# Mutating a nanobody against a Solirubrobacterales methyltransferase domain-containing protein

The target is a methyltransferase domain-containing protein from Solirubrobacterales: MTESFVTEPGPADLHAWHVLRPLLDWRPYLPFSSGSMRVSGLVHLCNTIVHSEPAEVVECGAGVSTIVLARLLAERGTGRITALEHDARWAEVVGRQIAAESLARVSRVIHAPLDDGWYDDDGVAGLPDAIDLLIVDGPPADSAELALARRPALDRLASRLGPGAVVVLDDIGRAGEQAVLAQWEETTDWSFERMPEEAIAVGRRPR

The starting nanobody, numbered sequentially along its chain, is: EVQLVESGGGVVQPGGSLRLSCVASRISGRIKFMAWYRQTPGNQRDWLATILTKDEILYADSVKGRFTVSRDNAKNTVYLQMNSLRPEDTALYYCRDVEGRYWGQGTLVTVSS

Structure prediction before any mutation:
Amino acid sequence: MTESFVTEPGPADLHAWHVLRPLLDWRPYLPFSSGSMRVSGLVHLCNTIVHSEPAEVVECGAGVSTIVLARLLAERGTGRITALEHDARWAEVVGRQIAAESLARVSRVIHAPLDDGWYDDDGVAGLPDAIDLLIVDGPPADSAELALARRPALDRLASRLGPGAVVVLDDIGRAGEQAVLAQWEETTDWSFERMPEEAIAVGRRPR
Amino acid sequence: EVQLVESGGGVVQPGGSLRLSCVASRISGRIKFMAWYRQTPGNQRDWLATILTKDEILYADSVKGRFTVSRDNAKNTVYLQMNSLRPEDTALYYCRDVEGRYWGQGTLVTVSS
């Protein structure tokens, strides 16, 4: 029986909006979309950055989360975020906002078209050699056909993920992401903690 | 290396049924996600169904209710049962190992009077 996950805002999301207000309200309009990460999941990512101070953050799928995390990194003075984005137009939108907010020193967006459902080799080649925090929030996986689109992340990025790396998979309320997590746990030494209210799963490997 | 062989295609009248098979060889039994596609000349392959688990199968709207996928893990075989066939179902049918990005050779289905 598949565990039922919350798909509508709950009390944790209302609290998360309040907590994130210093990063959300202060400056330019944020282009939230139906594909945006839940704010409660975003709070978890922010807390991870505060607690572990990752040097290299990589996000699959650019968007509001990329900008919010860049704002946090800039305020803290440590770390960088690199985002892969398959849609050229959306990559330009997010990139222009990064530039307009003077966040380019800590963030960048790489336009990485999809090749057979995953980011192409040129885009992946642009990532840092070592990733401390990987956020899997792309490619789009929001239809039955695309349900397994995020599966390649651990395989294709394996050489960049050292023992201390943390991987976060967004949208775990969907059957595809649940199947991906199960397959990852079955075929690798990664172990994932499911956080159903935040709709994310957080993965680590034994030390 | 995985090799996939589709079979069971043929000529059938509208309203008829066919059962396609996809046999995987040179595989360790690690193929977890299998999918069916079809292709008409000059077009891209259309996704039809993906097996996530034996109890969780996703279908394209165009075939939902008419096509059924099943798997026999002992034989490394995935089946596509096609019922209520229509002329627009005429195509070359492929199975795919989604994890390894392997395609079968295809089996032709022709639906005509």

All structures here are modeled, so every effect on binding is a prediction rather than a measurement.

## R30→K + L52→F

In the starting nanobody, our first template, CDR1 residue R30 has no stable partner, while L52 in CDR2 rests against target L148, A175 and A179. Computed binding goes down sharply. The mutant cannot be placed reliably on the target. Phenylalanine may be too bulky for the leucine's niche, though the two mutations are not separated.

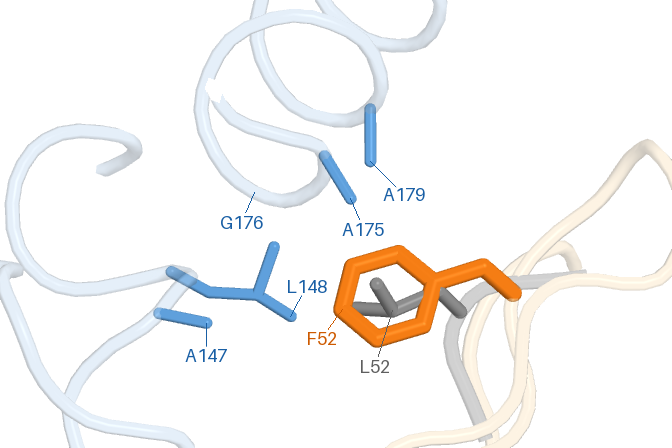
L52→F near target L148, A175 and A179, with the old side chain gray, the new one orange and target residues blue. Here and below, any dashes link polar atoms that lie close in one sampled model; a bond that most other predictions lack is treated as absent in the text.

## S28→T

S28, in CDR1, makes no lasting contact with the target. The mutation is predicted to be neutral, and the template keeps serine. Threonine finds no partner either, so its extra methyl group probably has nothing to act on.

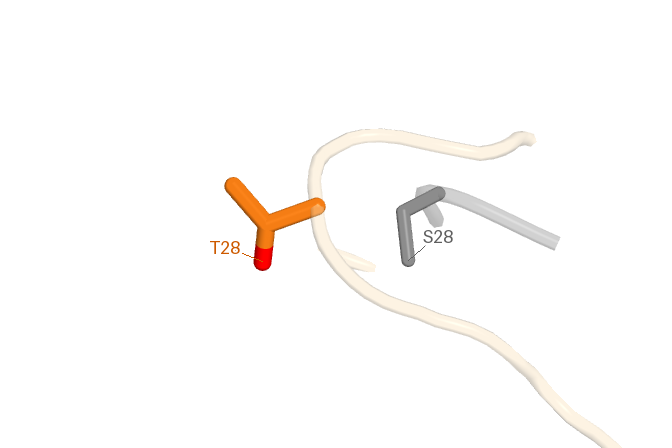
S28→T, with no target residue near enough to draw.

## F33→I + V98→T

F33 in CDR1 lies against target L148, R151, A179 and Q183, and the backbone of V98 in CDR3 hydrogen-bonds to target R151. The pair is predicted to be strongly deleterious, and no dependable complex emerges. Losing the broad aromatic ring is a plausible cause, since threonine could in principle keep a backbone bond.

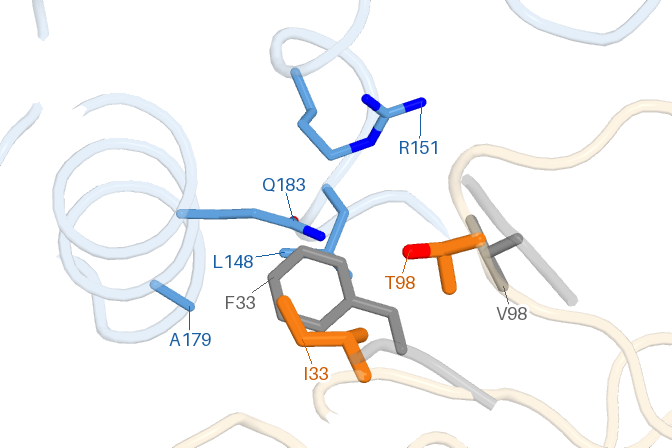
F33→I + V98→T beside target L148, R151, A179 and Q183.

## L52→F + E56→L + V98→I + E99→T

In CDR2, L52 contacts target L148, A175 and A179, and E56 also meets A175. In CDR3, V98 bonds through its backbone to target R151, while E99 touches that arginine and hydrogen-bonds to target Q183. Computed binding falls steeply. The mutant's placement is uncertain, so no one mutation can be blamed, although L52→F recurs as a suspect.

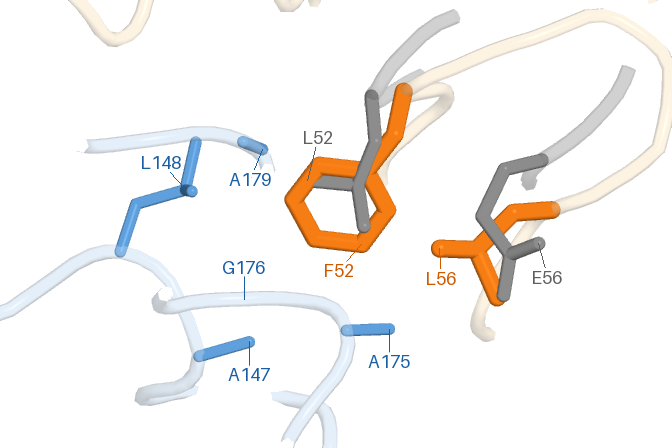
L52→F + E56→L near target L148, A175 and A179.

## F33→Y + E56→G

The nanobody's F33 ring sits among target L148, R151, A179 and Q183, and its E56 leans on target A175. This mutant is predicted to be highly deleterious, with no trustworthy binding geometry. The added hydroxyl may be hard to bury, or glycine may loosen CDR2.

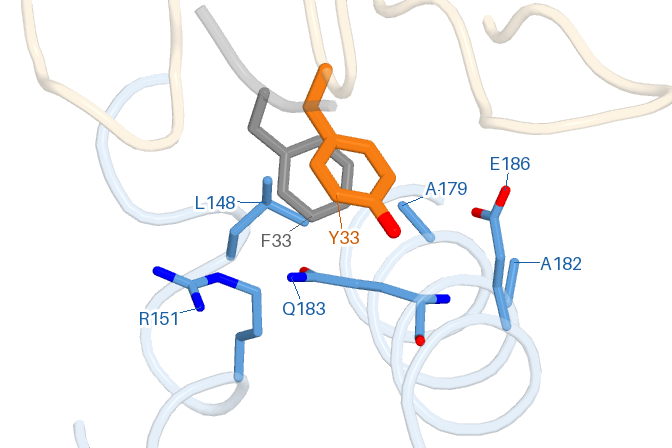
F33→Y among target L148, R151, A179 and Q183.

## R30→G + Y59→R

R30 has no regular partner in the template, and Y59 in CDR2 only grazes target A144. Computed binding goes down. The glycine is likewise unengaged and the new arginine still grazes A144, so the contacts do not explain the loss.

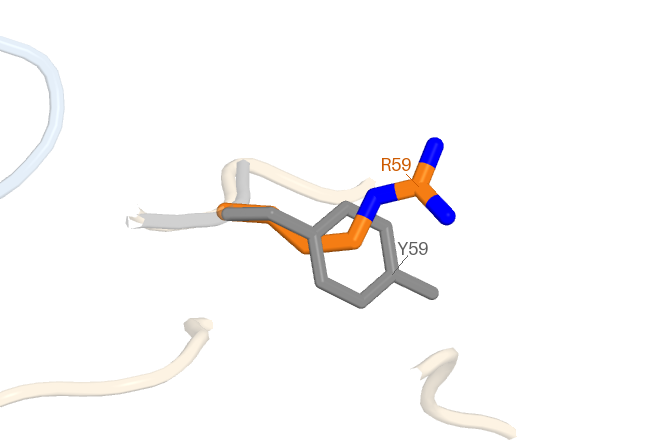
Y59→R, with no target residue within drawing range.

## K32→L + F33→V

K32 in CDR1 touches target Q183 and forms a salt bridge with target E186; its neighbor F33 covers target L148, R151, A179 and Q183. The predicted effect is severely deleterious, and the model settles on no clear arrangement. Removing a charge pair while shrinking the ring probably strips away too much of CDR1's hold.

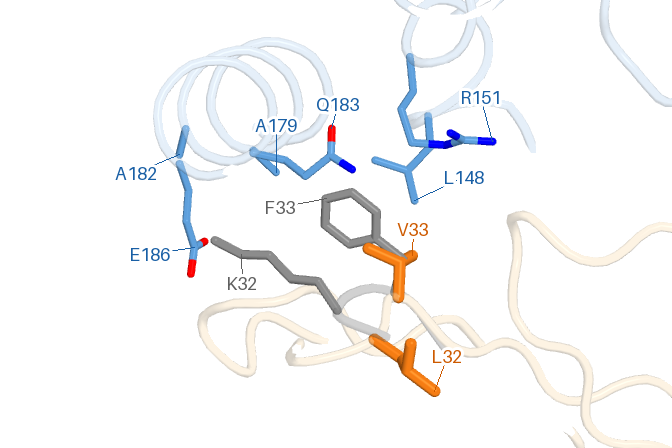
K32→L + F33→V, overlaid on the template's pose, near target L148, R151, Q183 and E186.

## V98→E + E99→V

These CDR3 neighbors trade side chains. V98 makes a backbone hydrogen bond to target R151, and E99 contacts target R151 and Q183, hydrogen-bonding to the latter. Computed binding goes up, and this mutant becomes the template.

V99 now lies against target R151 and supplies the backbone bond, while E98 only brushes target L148 and R151. The nanobody's R101 also gains a hydrogen bond to the backbone of target D116. Valine may suit the hydrocarbon stem of R151 and help the loop settle, but the credit belongs to the pair.

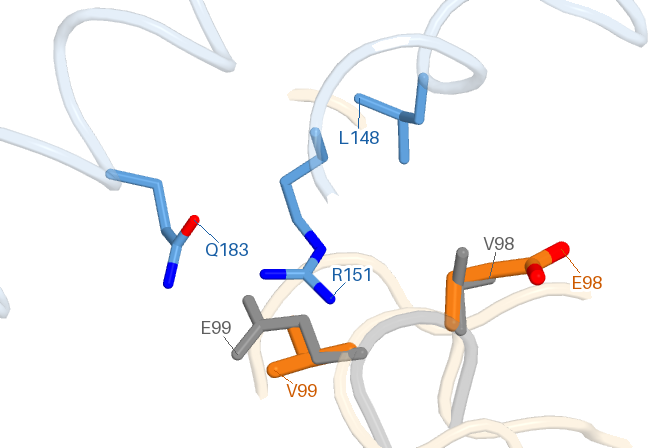
V98→E + E99→V beside target L148, R151 and Q183.

## L58→F

L58 in CDR2 rests on target A144. Against the new template, computed binding drops sharply. Phenylalanine reaches both A144 and A147 of the target, but the nanobody's L52 loses its contact with target A175. The ring may push neighboring parts of CDR2 out of position, so an added contact need not be a gain.

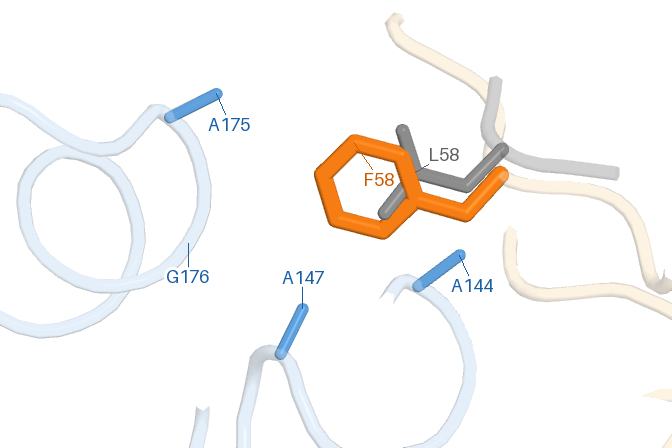
L58→F near target A144, A147 and A175.

## E56→Q

In the current template, E56 in CDR2 only skims target A175. The mutation is predicted to be beneficial and is carried forward. Glutamine makes just glancing contact with target M1 and A175, which explains little. Because it keeps the shape while dropping the charge, it may cost less to shield from water at the interface edge.

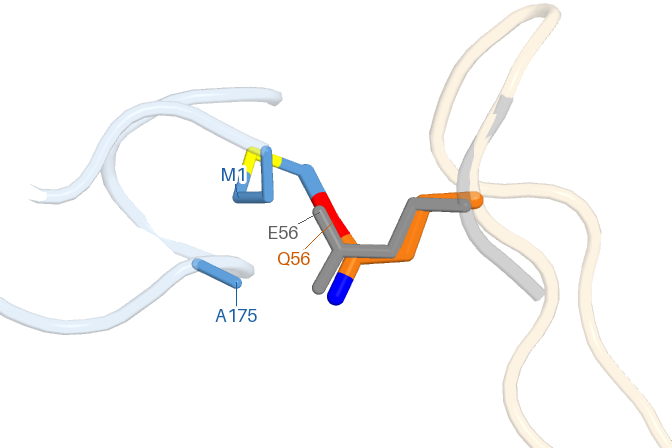
E56→Q next to target M1 and A175.

## R30→K + K32→Q + F33→L + R101→K

In this template, both R30 and K32 form salt bridges with target E186. F33 meets target L148, R151, A179 and Q183, and R101 in CDR3 holds target D116 by a salt bridge and a hydrogen bond. Computed binding goes down.

K30 disengages, Q32 offers only a hydrogen bond to target E186, L33 misses target A179, and K101 scarcely reaches target D116. These losses likely outweigh a new contact between the nanobody's V99 and target Q183.

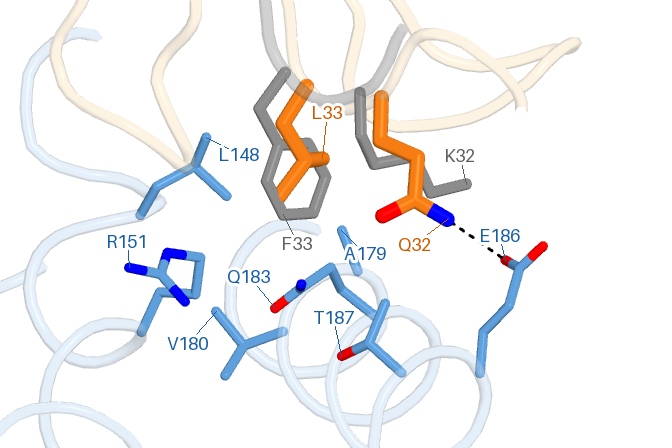
K32→Q + F33→L near target L148, A179, Q183 and E186.

## F33→L + T53→V + R96→L + R101→G

F33 spans target L148, R151, A179 and Q183, and T53 in CDR2 lightly touches A179. In CDR3, R96 and R101 both pair with target D116. The combination is predicted to be strongly deleterious and yields no reliable complex. Leaving that aspartate without either arginine is a likely contributor.

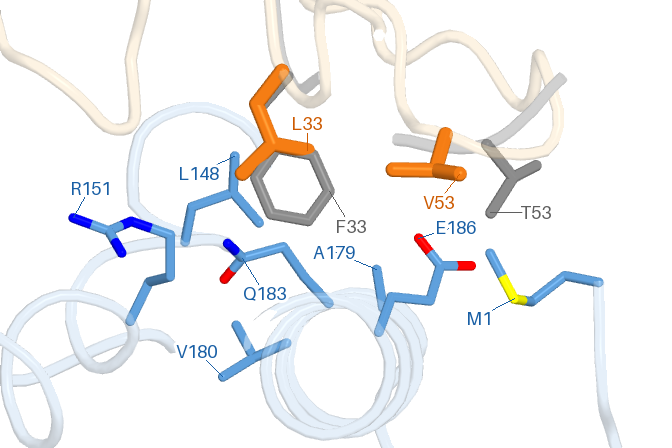
F33→L + T53→V, overlaid on the template's pose, near target L148, R151, A179 and Q183.

## V99→L

V99 in CDR3 sits against target R151 and bonds to it through the backbone. Computed binding declines. Leucine keeps both interactions and also reaches target Q183, so lost contacts are not the explanation. The compact, beta-branched valine may simply support the loop's shape better.

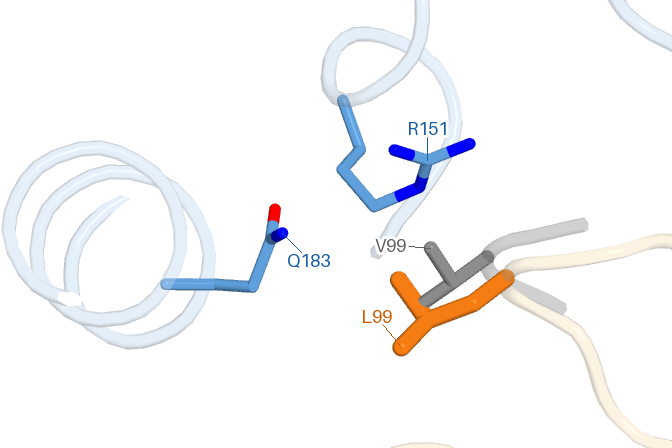
V99→L beside target R151 and Q183.

## T50→V + R96→L

T50 in CDR2 just reaches target L148, and R96 forms a salt bridge with target D116. Computed binding goes down by a large margin. V50 makes fuller contact with target L148, but L96 has no partner and the nanobody shifts. Its R30 loses the bridge to target E186, and its R101 loses the hydrogen bond to target D116. R96 may therefore help set the overall orientation, though T50→V could share the blame.

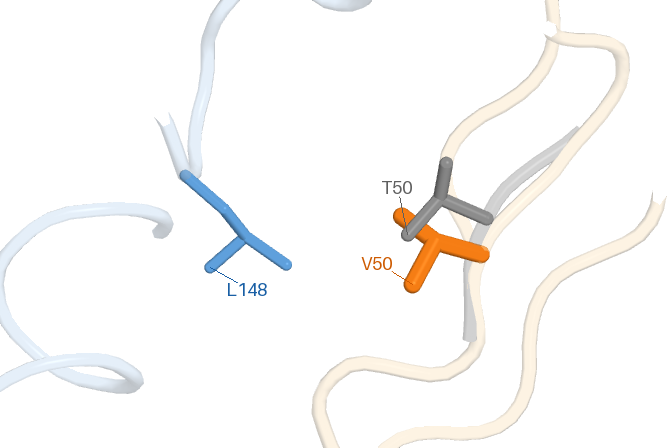
T50→V next to target L148.

## L52→Y

The template's L52 nestles among target M1, L148, A175, G176 and A179. This single mutation is predicted to be highly deleterious, leaving the nanobody without a well-defined position. The niche seems too tight for an aromatic ring, which also fits both mutants carrying L52→F.

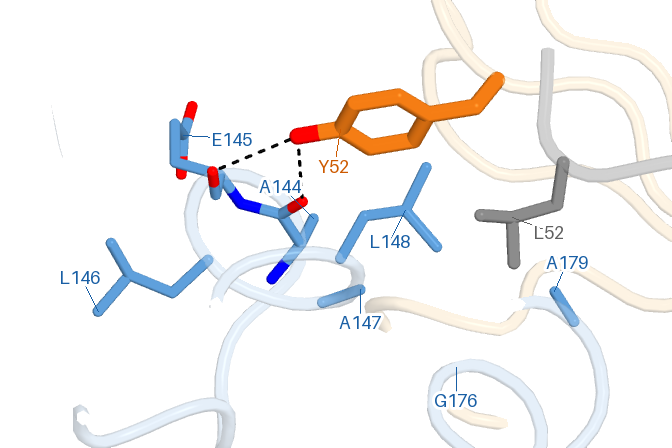
L52→Y near target A144, L148, G176 and A179.

## L52→I + Q56→I + I57→V + V99→D

In CDR2, L52 fills that same niche, Q56 grazes target M1 and A175, and I57 has no consistent contact. V99 in CDR3 leans on target R151. Computed binding falls steeply, and no credible complex results. Isoleucine may fit the niche poorly, or aspartate may give up valine's nonpolar contact; the effects cannot be untangled.

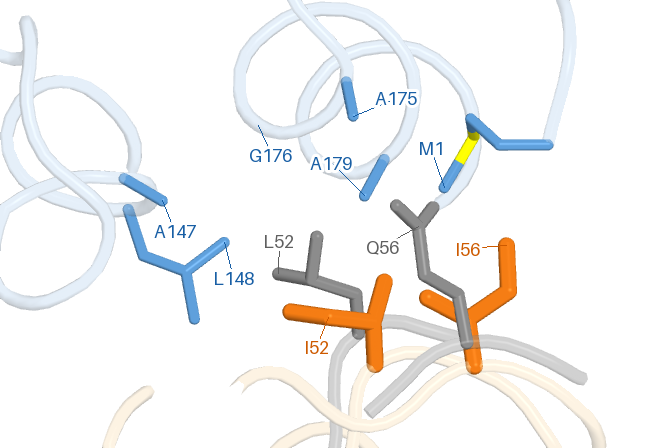
L52→I + Q56→I, overlaid on the template's pose, near target M1, L148, A175 and A179.

## R96→K

R96 in CDR3 makes a salt bridge with target D116. The mutation is predicted to be deleterious. Lysine keeps the positive charge but hardly touches the aspartate, suggesting that arginine's reach and broad guanidinium group matter here.

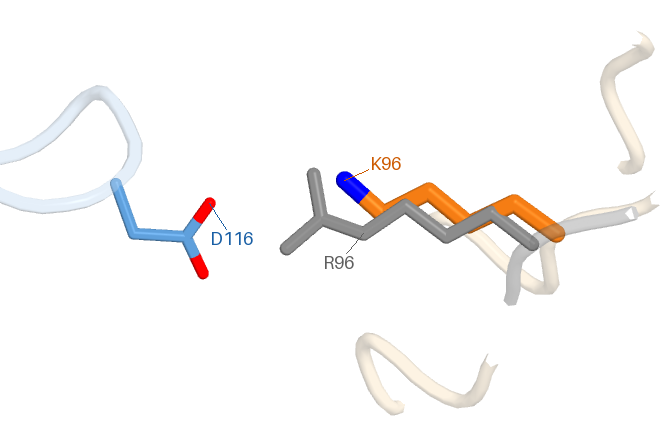
R96→K beside target D116.

## K32→Y + I57→V + E98→V + G100→R

K32 in CDR1 pairs with target E186, and E98 in CDR3 brushes target L148 and R151. Neither I57 in CDR2 nor G100 in CDR3 engages the target. Computed binding goes up, and all four mutations enter the template.

Y32 gives up the salt bridge but lies across target Q183, E186 and T187, and V98 settles against target L148. V57 and R100 make no stable contact. Fuller packing at positions 32 and 98 is the likely source of the gain, though neither is tested alone.

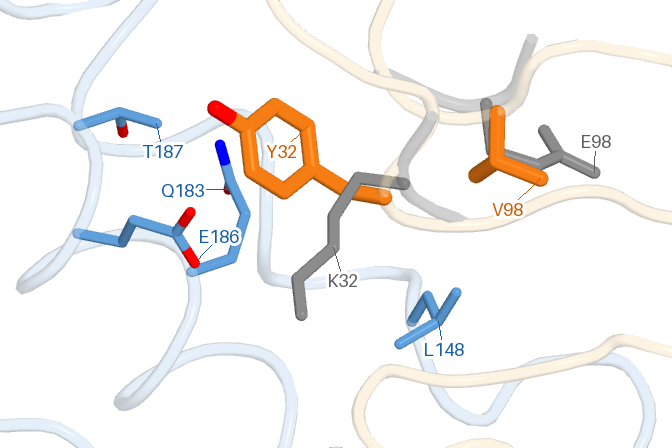
K32→Y + E98→V near target L148, Q183, E186 and T187.

## What the predictions favor

The best design carries K32→Y + E56→Q + I57→V + E99→V + G100→R, with position 98 back at valine. Its interface is modeled with confidence, and its computed binding is far above that of the start.

Its sequence is: EVQLVESGGGVVQPGGSLRLSCVASRISGRIYFMAWYRQTPGNQRDWLATILTKDQVLYADSVKGRFTVSRDNAKNTVYLQMNSLRPEDTALYYCRDVVRRYWGQGTLVTVSS

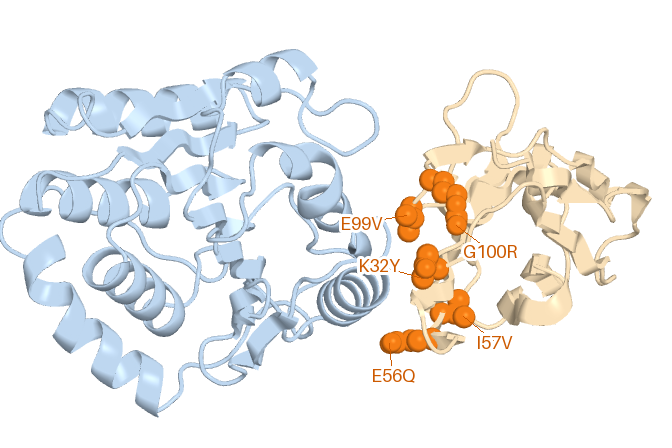
The whole final complex, with the target pale blue, the nanobody pale orange and side chains that differ from the start as orange spheres.

The predictions favor a closely fitted nonpolar center. The nanobody's F33 and L52 cover target L148 and A179, its V98 and V99 meet target L148 and R151 respectively, and its L58 and framework W47 (never mutated) rest on target A144. Phenylalanine appears preferred at 33, although it is only ever replaced alongside other mutations.

Around that center, they favor arginines at nanobody positions 96 and 101 for target D116, and neutral glutamine over glutamate at 56. The best design also pairs its R30 with target E186 and lays its Y32 along the same helix.

They argue against aromatic rings at nanobody positions 52 and 58, enlarging V99 to leucine, and replacing the arginines that face target D116, even with lysine. On this surface, a side chain's fit seems to matter more than how many residues it touches.